# Side-chain swaps in a nanobody against GimC subunit beta

The target is GimC subunit beta from a Thermoproteota archaeon, and the starting design is a 121-residue nanobody. All structures and outcomes here are computed, not measured in experiments.

Target sequence: MSLKDSPHLKDQIKRSKEKTIHVMQLSSDESMQYAQAKYRELVGKIESLRTQIATLEMDLRSIDEALRKLEKIKNDTEVYERAGHVFIKRNKEELVEDLKSRKELTETLLERYKKEESETRKELKQLLESLGLV

Starting design: QVQLVETGGGLVQPGGSLRLSCAASGFTFSDSIMGWARQVPGKGLEWVSYILPLNVTFYQDSVKGRFTISRDNAKSTVYLQMNSLKPEDTAVYYCATSGDLGGDEPTGRSWGQGTQVTVSS

Structure prediction before any mutation:
């Protein structure tokens, strides 16, 4: 059955088109400029959050790998931590505890960013629905 | 002039997969909201999924985890990968754009001709 052969579908498409036209008429003024700016803001925020989340997930994987390797070595083995352009000798047990603390902080921040992304996606969906775009 | 051409529909058994494609022309595809809607027999038109610029995606709850929308801006094409298909997914599937609200000038919504998907034993 083609689109043009369904009277019910034609009516729903017509109503959707009329809603879109109404929104576009409202958008010929300051309301549409606001809506376009808000749309760009929300999409950009999601992109930024996705990037930050990916970075934190990479950091977590790196921390977990370090903790796994440190668990396998003898306690008297010399270990070094990279501090930018230098390596600094560390006590293994202190480094393990520092890494565990950094892991917990990273997990907390990651959870916060994932929640913020979810809320931003909900806001974006609501905006698109209110404009008749979805 | 906006044109949307769907392909990839057909008959498939429950649990099967199909990939729908929609070739688009006549507008700035990369700035556009693209989506898939479907007309289920005996029901109204409903959104299935849509994808915004920067690949922000949304799904109807009944298809989450089974369907995946994607876009290829170089080919001006949007896809719907449909896995684990059920008889209730039987519908005419329509590609749609809601224009390029993220661009300089918004446009109205346009629809393709539809492609039939039938999930039956």
């Amino acid at each position: 059955m083609s689109l043009k052969d369904s009277p019910h579908l034609k009516d729903q498409i017509k109503r959707s088109k009329e809603k879109t036209i109404h929104v576009m008429q409202l958008s010929s003024d300051e309301s549409m400029q606001y809506a376009q700016a808000k749309y760009r803001e929300l999409v950009g925020k999601i992109e930024s959050l996705r990037t930050q989340i990916a970075t934190l997930e990479m950091d977590l994987r790196s921390i977990d790998e370090a903790l796994r390797k440190l668990e396998k070595i003898k306690n008297d083995t010399e270990v070094y931590e990279r501090a930018g352009h230098v390596f600094i000798k560390r006590n293994k047990e202190e480094l393990v505890e520092d890494l565990k603390s950094r892991k917990e902080l990273t997990e907390t921040l990651l959870e916060r960013y994932k929640k913020e992304e979810s809320e931003t996606r909900k806001e974006l969906k609501q905006l698109l629905e209110s404009l008749g775009l979805v | 002039q906006v044109q949307l051409v769907e392909t990839g529909g057909g008959l498939v058994q429950p649990g099967g997969s199909l990939r729908l494609s929609c070739a688009a022309s006549g507008f700035t595809f990369s700035d556009s909201i693209m989506g898939w809607a479907r007309q289920v027999p005996g029901k109204g038109l409903e959104w299935v999924s849509y994808i915004l610029p920067l690949n922000v995606t949304f799904y109807q709850d009944s298809v989450k985890g089974r369907f995946t929308i994607s876009r290829d801006n170089a080919k001006s094409t949007v896809y719907l990968q449909m896995n684990s298909l059920k008889p209730e997914d039987t519908a005419v599937y329509y590609c749609a754009t809601s224009g390029d609200l993220g661009g300089d000038e918004p446009t109205g919504r346009s629809w393709g001709q539809g492609t039939q998907v039938t999930v039956s034993s």

Numbering runs sequentially along each chain, without an antibody scheme.

In the starting model, CDR2 lies across the target's helices. Binder Leu52, Leu54, Val56 and Phe58 cover a largely hydrophobic surface that includes target Tyr39, Val43, Ile46, Leu124 and Leu128, while the CDR2 backbone hydrogen-bonds to target Arg50 and Arg121. From CDR3, Leu101 reaches target Met32, Gln36, Tyr39, Leu131 and Leu133, and Ser98 and Arg109 bond to the backbone of the target's C-terminal tail. Framework residues touch both ends of the target chain.

Each trial is compared with the template, the best design so far. Swaps are always in the binder.

## Trial 1: Val56→Tyr, Arg109→Asn

Under these swaps, predicted affinity moves sharply downward. In the template, CDR2 Val56 rests on target Ile46, and CDR3 Arg109 bonds to target Ser16 and the backbone of Gly132 and Leu133. The variant has no reliable pose. Tyrosine may be too bulky or asparagine too short, but the effects cannot be separated.

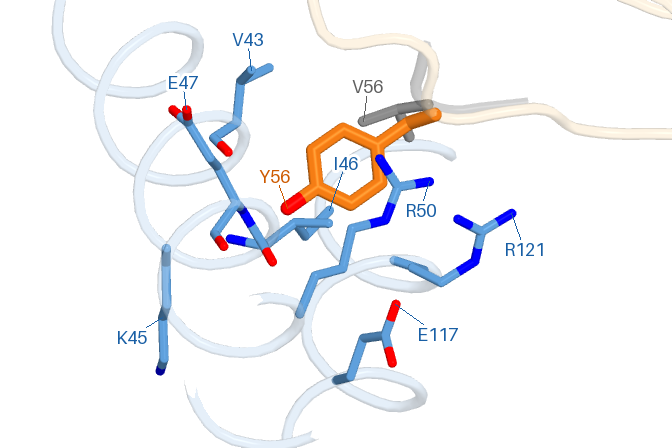
Val56→Tyr overlaid on the template pose near target Val43, Ile46 and Arg50, with the old side chain gray, the new one orange and target residues blue. These views use one predicted model apiece and draw its polar contacts as dashes; only those that persist from model to model count as bonds in the text.

## Trial 2: Val56→Ala, Ser98→Leu, Leu101→Gln, Arg109→Lys

Scoring this set suggests much poorer binding, and the model cannot place the binder with confidence. Alanine offers target Ile46 less surface, glutamine brings polarity to Leu101's mostly greasy site, and lysine lacks arginine's branched array of hydrogen-bond donors. Leucine also removes Ser98's hydroxyl beside target Leu133. Any of these might contribute.

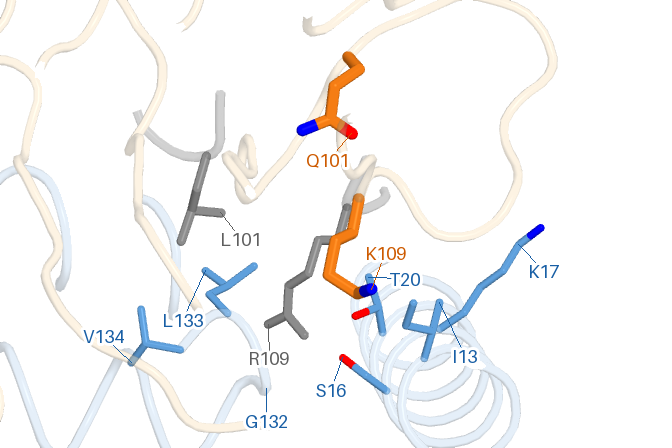
Arg109→Lys and Leu101→Gln overlaid on the template pose, with target Ser16, Gly132 and Leu133.

## Trial 3: Val56→Ile, Ser98→Leu

The way I see it, this pair is a gain for predicted binding. Ile56 keeps valine's contact with target Ile46 and extends to Val43 and Leu124, plausibly because its extra carbon fills space between the helices. Leu98 gives up serine's backbone bond to target Leu133 but still packs there, and binder Leu101 stops packing against target Gln36. Neither swap is isolated, and both enter the template.

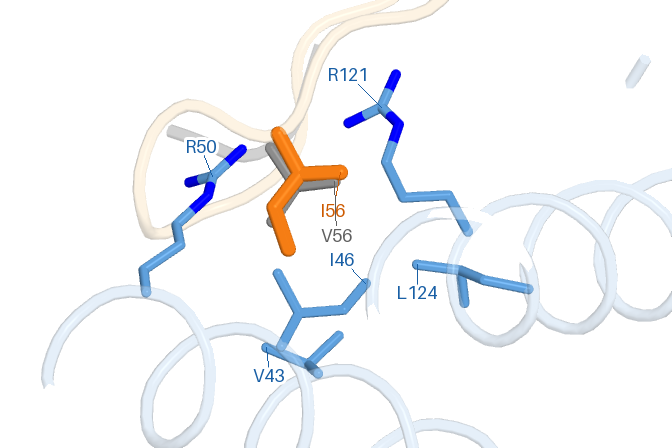
Val56→Ile among target Val43, Ile46 and Leu124.

## Trial 4: Ile33→Tyr, Leu54→Thr

These swaps, when placed in the template, shift predicted binding very unfavorably. CDR1 Ile33 now sits against target Tyr39, while Leu54 touches target Glu47 and bonds through its backbone to Arg50. With no dependable pose for the variant, crowding by tyrosine and lost reach with threonine remain guesses.

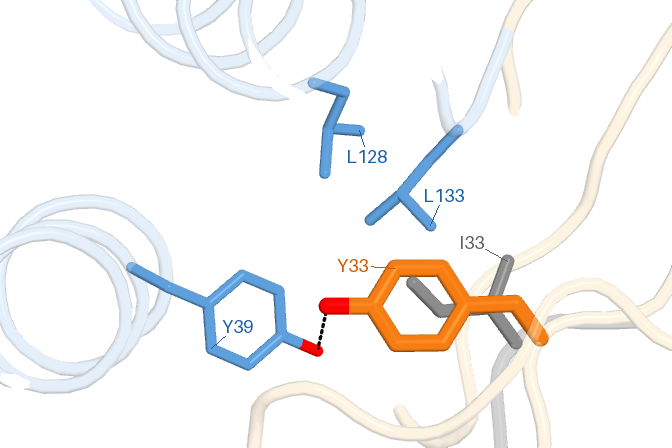
Ile33→Tyr with target Tyr39, Leu128 and Leu133.

## Trial 5: Ile33→Val, Leu101→Gly

Predicted binding verdict for this pair: greatly worsened. Val33 loses target Tyr39, and Gly101 keeps neither leucine's packing on target Tyr39, Leu131 and Leu133 nor its backbone bond to Gln36. The pose shifts, separating binder Leu54 from target Glu47 and binder Gly102 from target Arg40. Trimming both side chains probably leaves this hydrophobic patch underfilled.

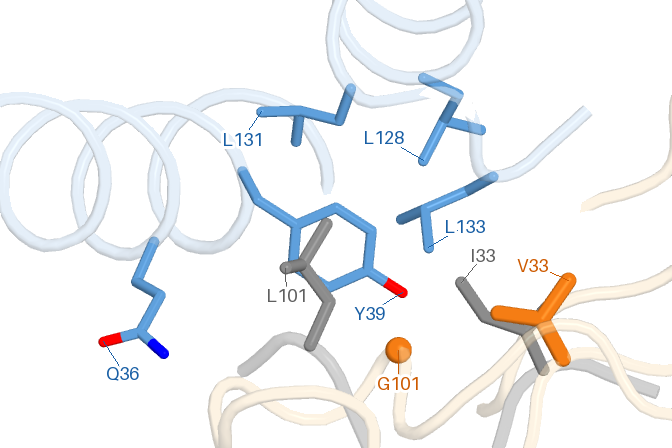
Leu101→Gly and Ile33→Val with target Gln36, Tyr39, Leu131 and Leu133.

## Trial 6: Ile33→Val, Leu52→Met, Asn55→Ile, Leu101→Ala

Scored against the template, this variant is predicted to bind far worse, and its placement is uncertain. Positions 33 and 101 shrink again. Flexible methionine replaces the CDR2 leucine that spans target Tyr39, Leu124 and Leu128, while Asn55 only grazes target Arg50 to begin with. Lost hydrophobic packing is a reasonable suspicion.

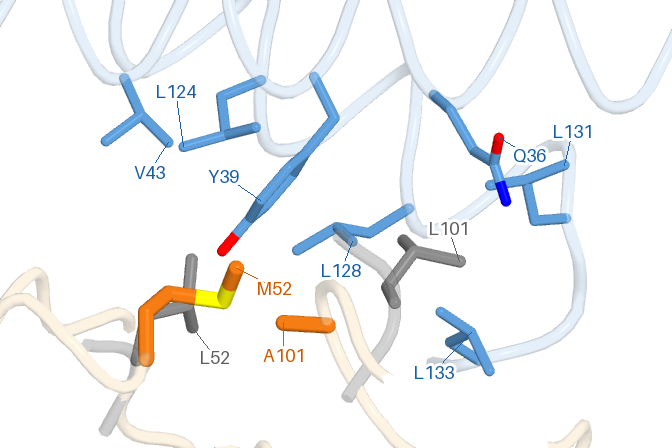
Leu101→Ala and Leu52→Met with target Tyr39, Leu124, Leu128 and Leu133.

## Trial 7: Tyr50→Asp, Leu52→Ile, Ile56→Tyr, Phe58→Asp

With these CDR2 swaps, computed affinity falls steeply, and no trustworthy pose emerges. Aspartates replace the rings lying on target Val134 (Tyr50) and on target Leu124 and Lys125 (Phe58). Burying charge against nonpolar surface is generally costly, though the reshaped side chains at 52 and 56 could also be responsible.

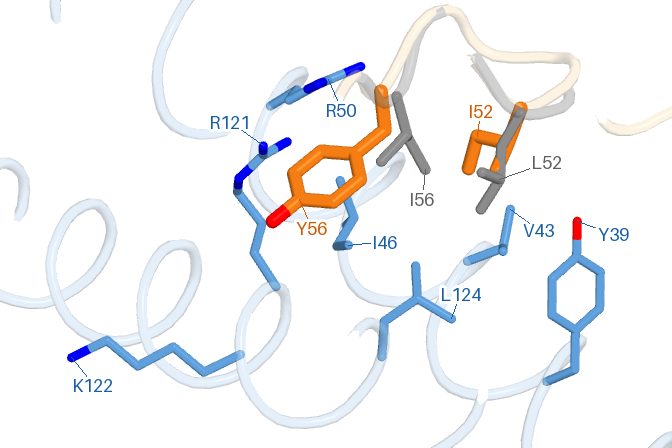
Ile56→Tyr and Leu52→Ile overlaid on the template pose, with target Tyr39, Val43, Ile46 and Leu124.

## Trial 8: Thr57→Ser, Pro106→Ala

Scoring these swaps suggests essentially unchanged binding. Ser57 keeps the bond to target Arg121, which uses the binder's backbone and so need not depend on threonine's methyl group. CDR3 Pro106 only brushes target Met24 and Gln36, and alanine makes no lasting contact. The template stays.

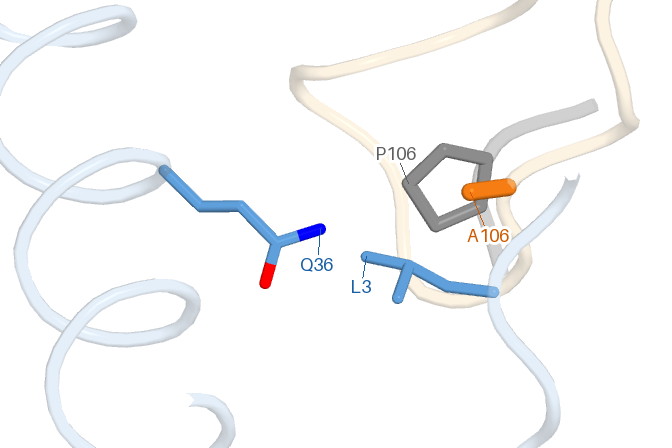
Pro106→Ala with target Leu3 and Gln36.

## Trial 9: Leu52→Phe, Phe58→Tyr, Leu98→Ile, Leu101→Asn

I read this set as a large loss for predicted binding. The model finds no convincing pose. Phe52 may crowd the space by target Tyr39 and Leu124, and Asn101 is a polar substitute for leucine. Tyr58, beside target Lys125, and Ile98, beside target Leu133, are milder changes whose effects are hidden here.

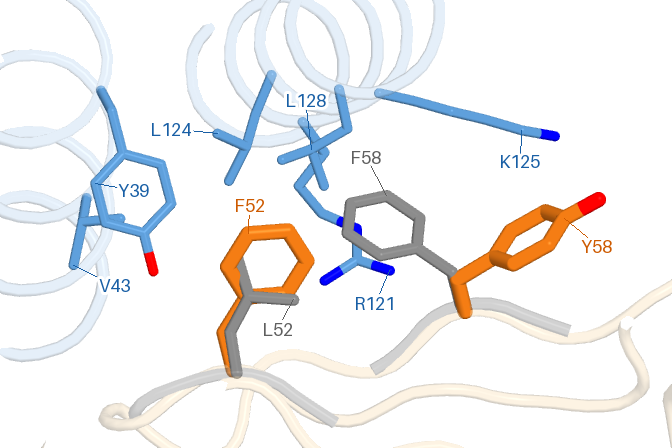
Phe58→Tyr and Leu52→Phe overlaid on the template pose, with target Tyr39, Arg121, Leu124 and Lys125.

## Trial 10: Ile56→Phe, Thr57→Gly, Pro106→Ala, Arg109→Phe

Placed in the template, these swaps shift predicted binding strongly for the worse, leaving the pose unresolved. Ala106 was tolerated in trial 8, so suspicion falls elsewhere. Phe56 puts a ring where isoleucine fits, Gly57 may loosen CDR2, and Phe109 cannot supply arginine's hydrogen bonds to the target's tail.

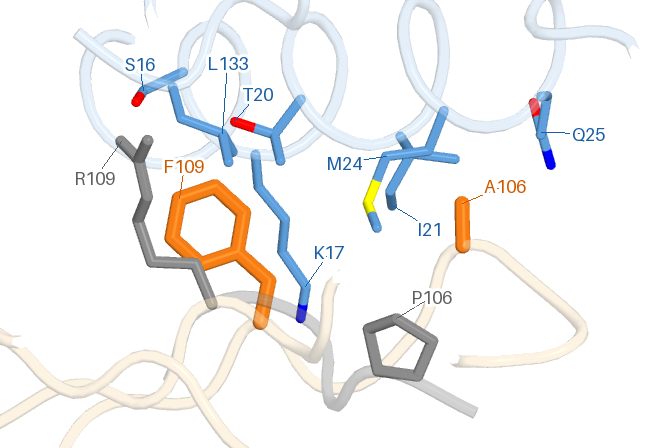
Arg109→Phe and Pro106→Ala with target Ser16, Thr20, Met24 and Leu133.

## Trial 11: Ile56→Leu, Gly99→Leu

The computed verdict on binding: much worsened. Leu56 touches target Ile46 and Arg50 but misses Val43 and Leu124, hinting that branching matters as well as size. Binder Ile33 also loses target Tyr39, and binder Gly102 its bond to target Arg40. Position 99 has no stable target contact either way, although replacing glycine could distort CDR3.

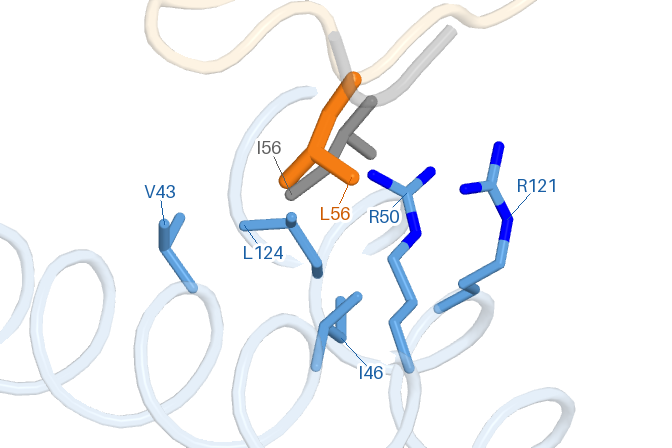
Ile56→Leu with target Val43, Ile46, Arg50 and Leu124.

## Trial 12: Tyr50→Phe, Leu54→Phe, Leu98→Phe, Arg109→Ser

Set against the template, this variant is predicted to bind worse. The phenylalanines preserve the old contacts with target Val134, Glu47, Arg50 and Leu133, and Phe54 adds target Val43. Ser109, however, merely touches target Thr20 in place of arginine's bonds to Ser16 and the tail, and binder Gly103 loses a backbone bond to target Gln36. The missing hydrogen bonds seem the likeliest cost.

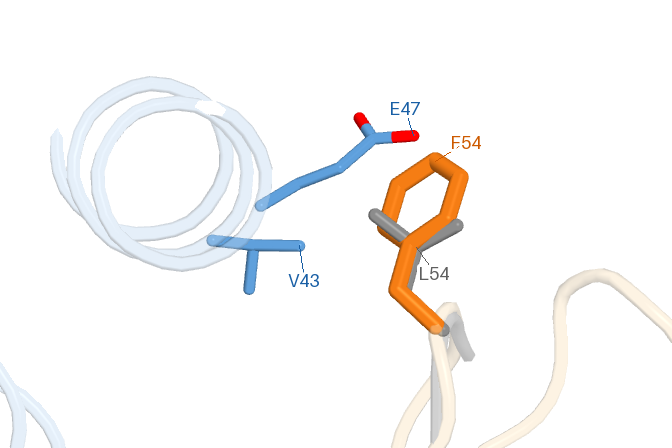
Leu54→Phe with target Val43 and Glu47.

## Trial 13: Tyr50→Phe, Asn55→Asp, Ile56→Pro, Leu98→Ala

Under this combination, predicted affinity drops far, and the binder has no well-defined position. Pro56 could bend CDR2 and withdraw packing from target Val43, Ile46 and Leu124, while Ala98 offers target Leu133 less surface. The roles of Phe50, by target Val134, and Asp55, by target Arg50, cannot be read.

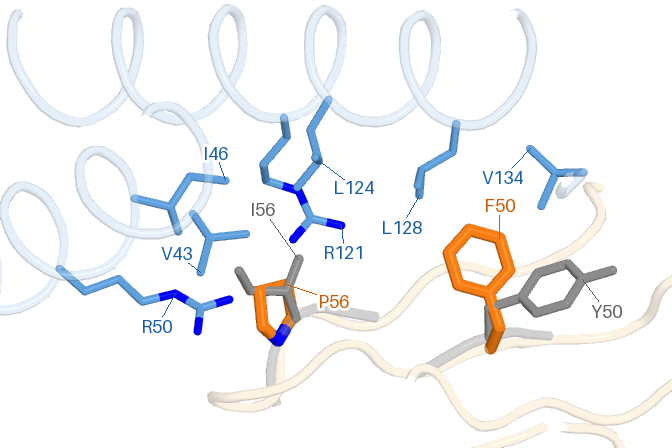
Ile56→Pro and Tyr50→Phe overlaid on the template pose, with target Val43, Ile46, Leu124 and Val134.

## Trial 14: Leu52→Arg, Leu101→Ile

Scoring this pair suggests poorer binding, in a different pose. Arg52 leaves leucine's hydrophobic site and forms a salt bridge with target Glu47. Ile101 moves from around target Tyr39 and Leu133 to Val43, Ile46 and Glu47, with a backbone bond to Arg121. The new contacts apparently do not repay those abandoned.

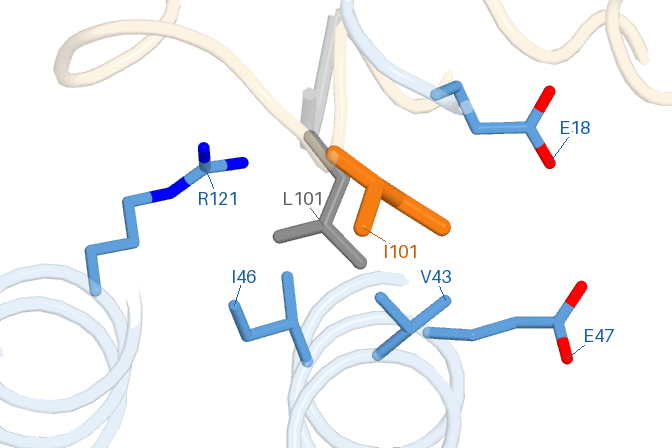
Leu101→Ile with target Val43, Ile46, Glu47 and Arg121, the old binder laid onto the new pose.

## Trial 15: Ile33→Leu, Arg109→Gly

To my eye, these swaps are a loss for modelled binding. Leu33 no longer reaches target Tyr39, and Gly109 forfeits arginine's hydrogen bonds. Binder Ile56 slips off target Leu124 and binder Leu101 off target Leu131, suggesting a wider loosening that framework Trp111's new contact with target Lys17 does not offset.

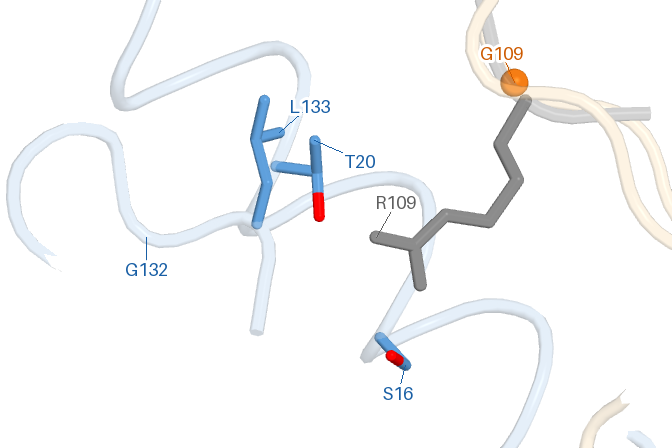
Arg109→Gly with target Ser16, Thr20, Gly132 and Leu133.

## Trial 16: Leu54→Glu, Thr57→Asp, Phe58→Tyr, Pro106→Gly

Introduced into the template, these swaps shift predicted binding favorably. Glu54 trades target Glu47 and Arg50 for a hydrogen bond to Tyr39 and packing on Tyr39 and Val43. Asp57 retains the backbone bond to target Arg121 and adds a salt bridge. Tyr58 leaves target Leu124, keeps Lys125, and both packs on Arg121 and bonds to its backbone. Gly106 has no persistent contact.

The pose shifts: binder Ile33 moves from target Tyr39 to Leu133, binder Leu101 loses target Leu131, and binder Gly102 loses target Arg40. Well-matched polar groups around the hydrophobic core plausibly explain the gain, though no single swap can claim it. All four are carried forward.

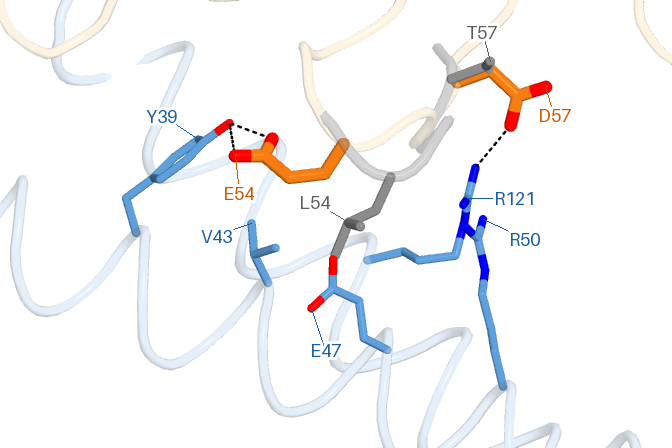
Leu54→Glu and Thr57→Asp with target Tyr39, Val43 and Arg121.

## Trial 17: Ile33→Tyr, Glu54→Ile

Binding verdict from the model: severely worsened. Tyr33 adds target Tyr39 to its contact with Leu133, and binder Leu101 regains target Leu131 as the pose shifts. Ile54 packs on target Val43 and Glu47 but loses glutamate's bond to Tyr39. That loss or the bulkier Tyr33 may matter, but the contacts alone do not explain so large a drop.

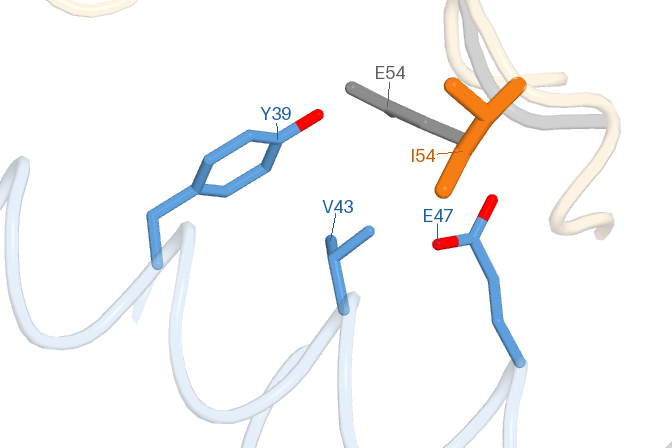
Glu54→Ile with target Tyr39, Val43 and Glu47.

## Trial 18: Asn55→His, Asp100→Tyr

Compared with the template, this variant's predicted binding is about equivalent. His55 turns a glancing contact with target Arg50 into a backbone bond, and binder Asp57 gains a salt bridge to the same arginine. CDR3 position 100 goes from no steady contact to skimming target Leu133, while binder Leu101 loses its bond to target Gln36. These changes may cancel, and neither swap is kept.

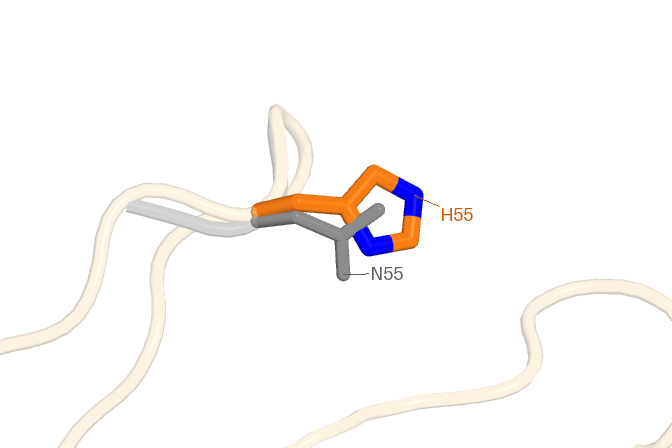
Asn55→His, with no target residue close enough to be drawn.

## The final design

The best design comes from trial 16 and carries Leu54→Glu, Val56→Ile, Thr57→Asp, Phe58→Tyr, Ser98→Leu and Pro106→Gly. It is predicted to bind far better than the start, with moderate confidence in the modelled interface.

Final sequence: QVQLVETGGGLVQPGGSLRLSCAASGFTFSDSIMGWARQVPGKGLEWVSYILPENIDYYQDSVKGRFTISRDNAKSTVYLQMNSLKPEDTAVYYCATLGDLGGDEGTGRSWGQGTQVTVSS

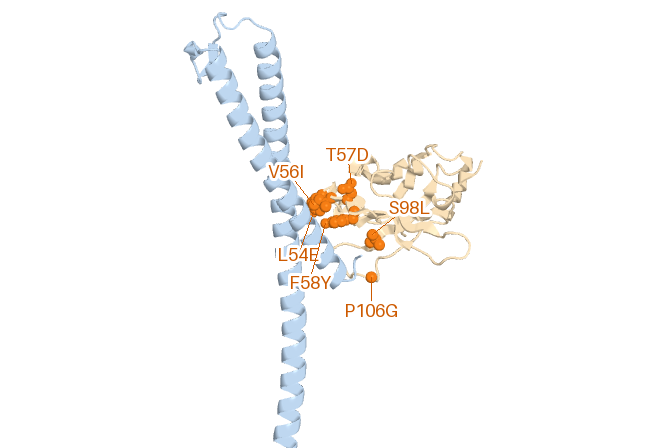
The final complex, with the target pale blue, the binder pale orange and side chains that differ from the start as orange spheres.

## What this target wants

The predictions favor a closely fitted aliphatic core: binder Leu52 against target Tyr39, Leu124 and Leu128, and Ile56 against target Val43, Ile46 and Leu124. Around it they favor polar groups with specific partners, namely binder Glu54 for target Tyr39, and binder Asp57 and Tyr58 for target Arg121.

They also favor keeping binder Leu101 by target Gln36 and Tyr39, binder Ile33 and Tyr50 on target Leu133 and Val134, and binder Arg109 bonded to the tail's backbone. Binder positions 55, 100 and 106 look more forgiving, and Leu98 is not a clear contact in the final model.

The changes to avoid are rings, proline or a different size or branching at binder position 56 beyond valine and isoleucine, charge at 52, small or polar residues at 101, and replacement of Ile33 or Arg109. Every variant with such a change is predicted to bind worse, but each also carries other swaps, so these rules remain inferences.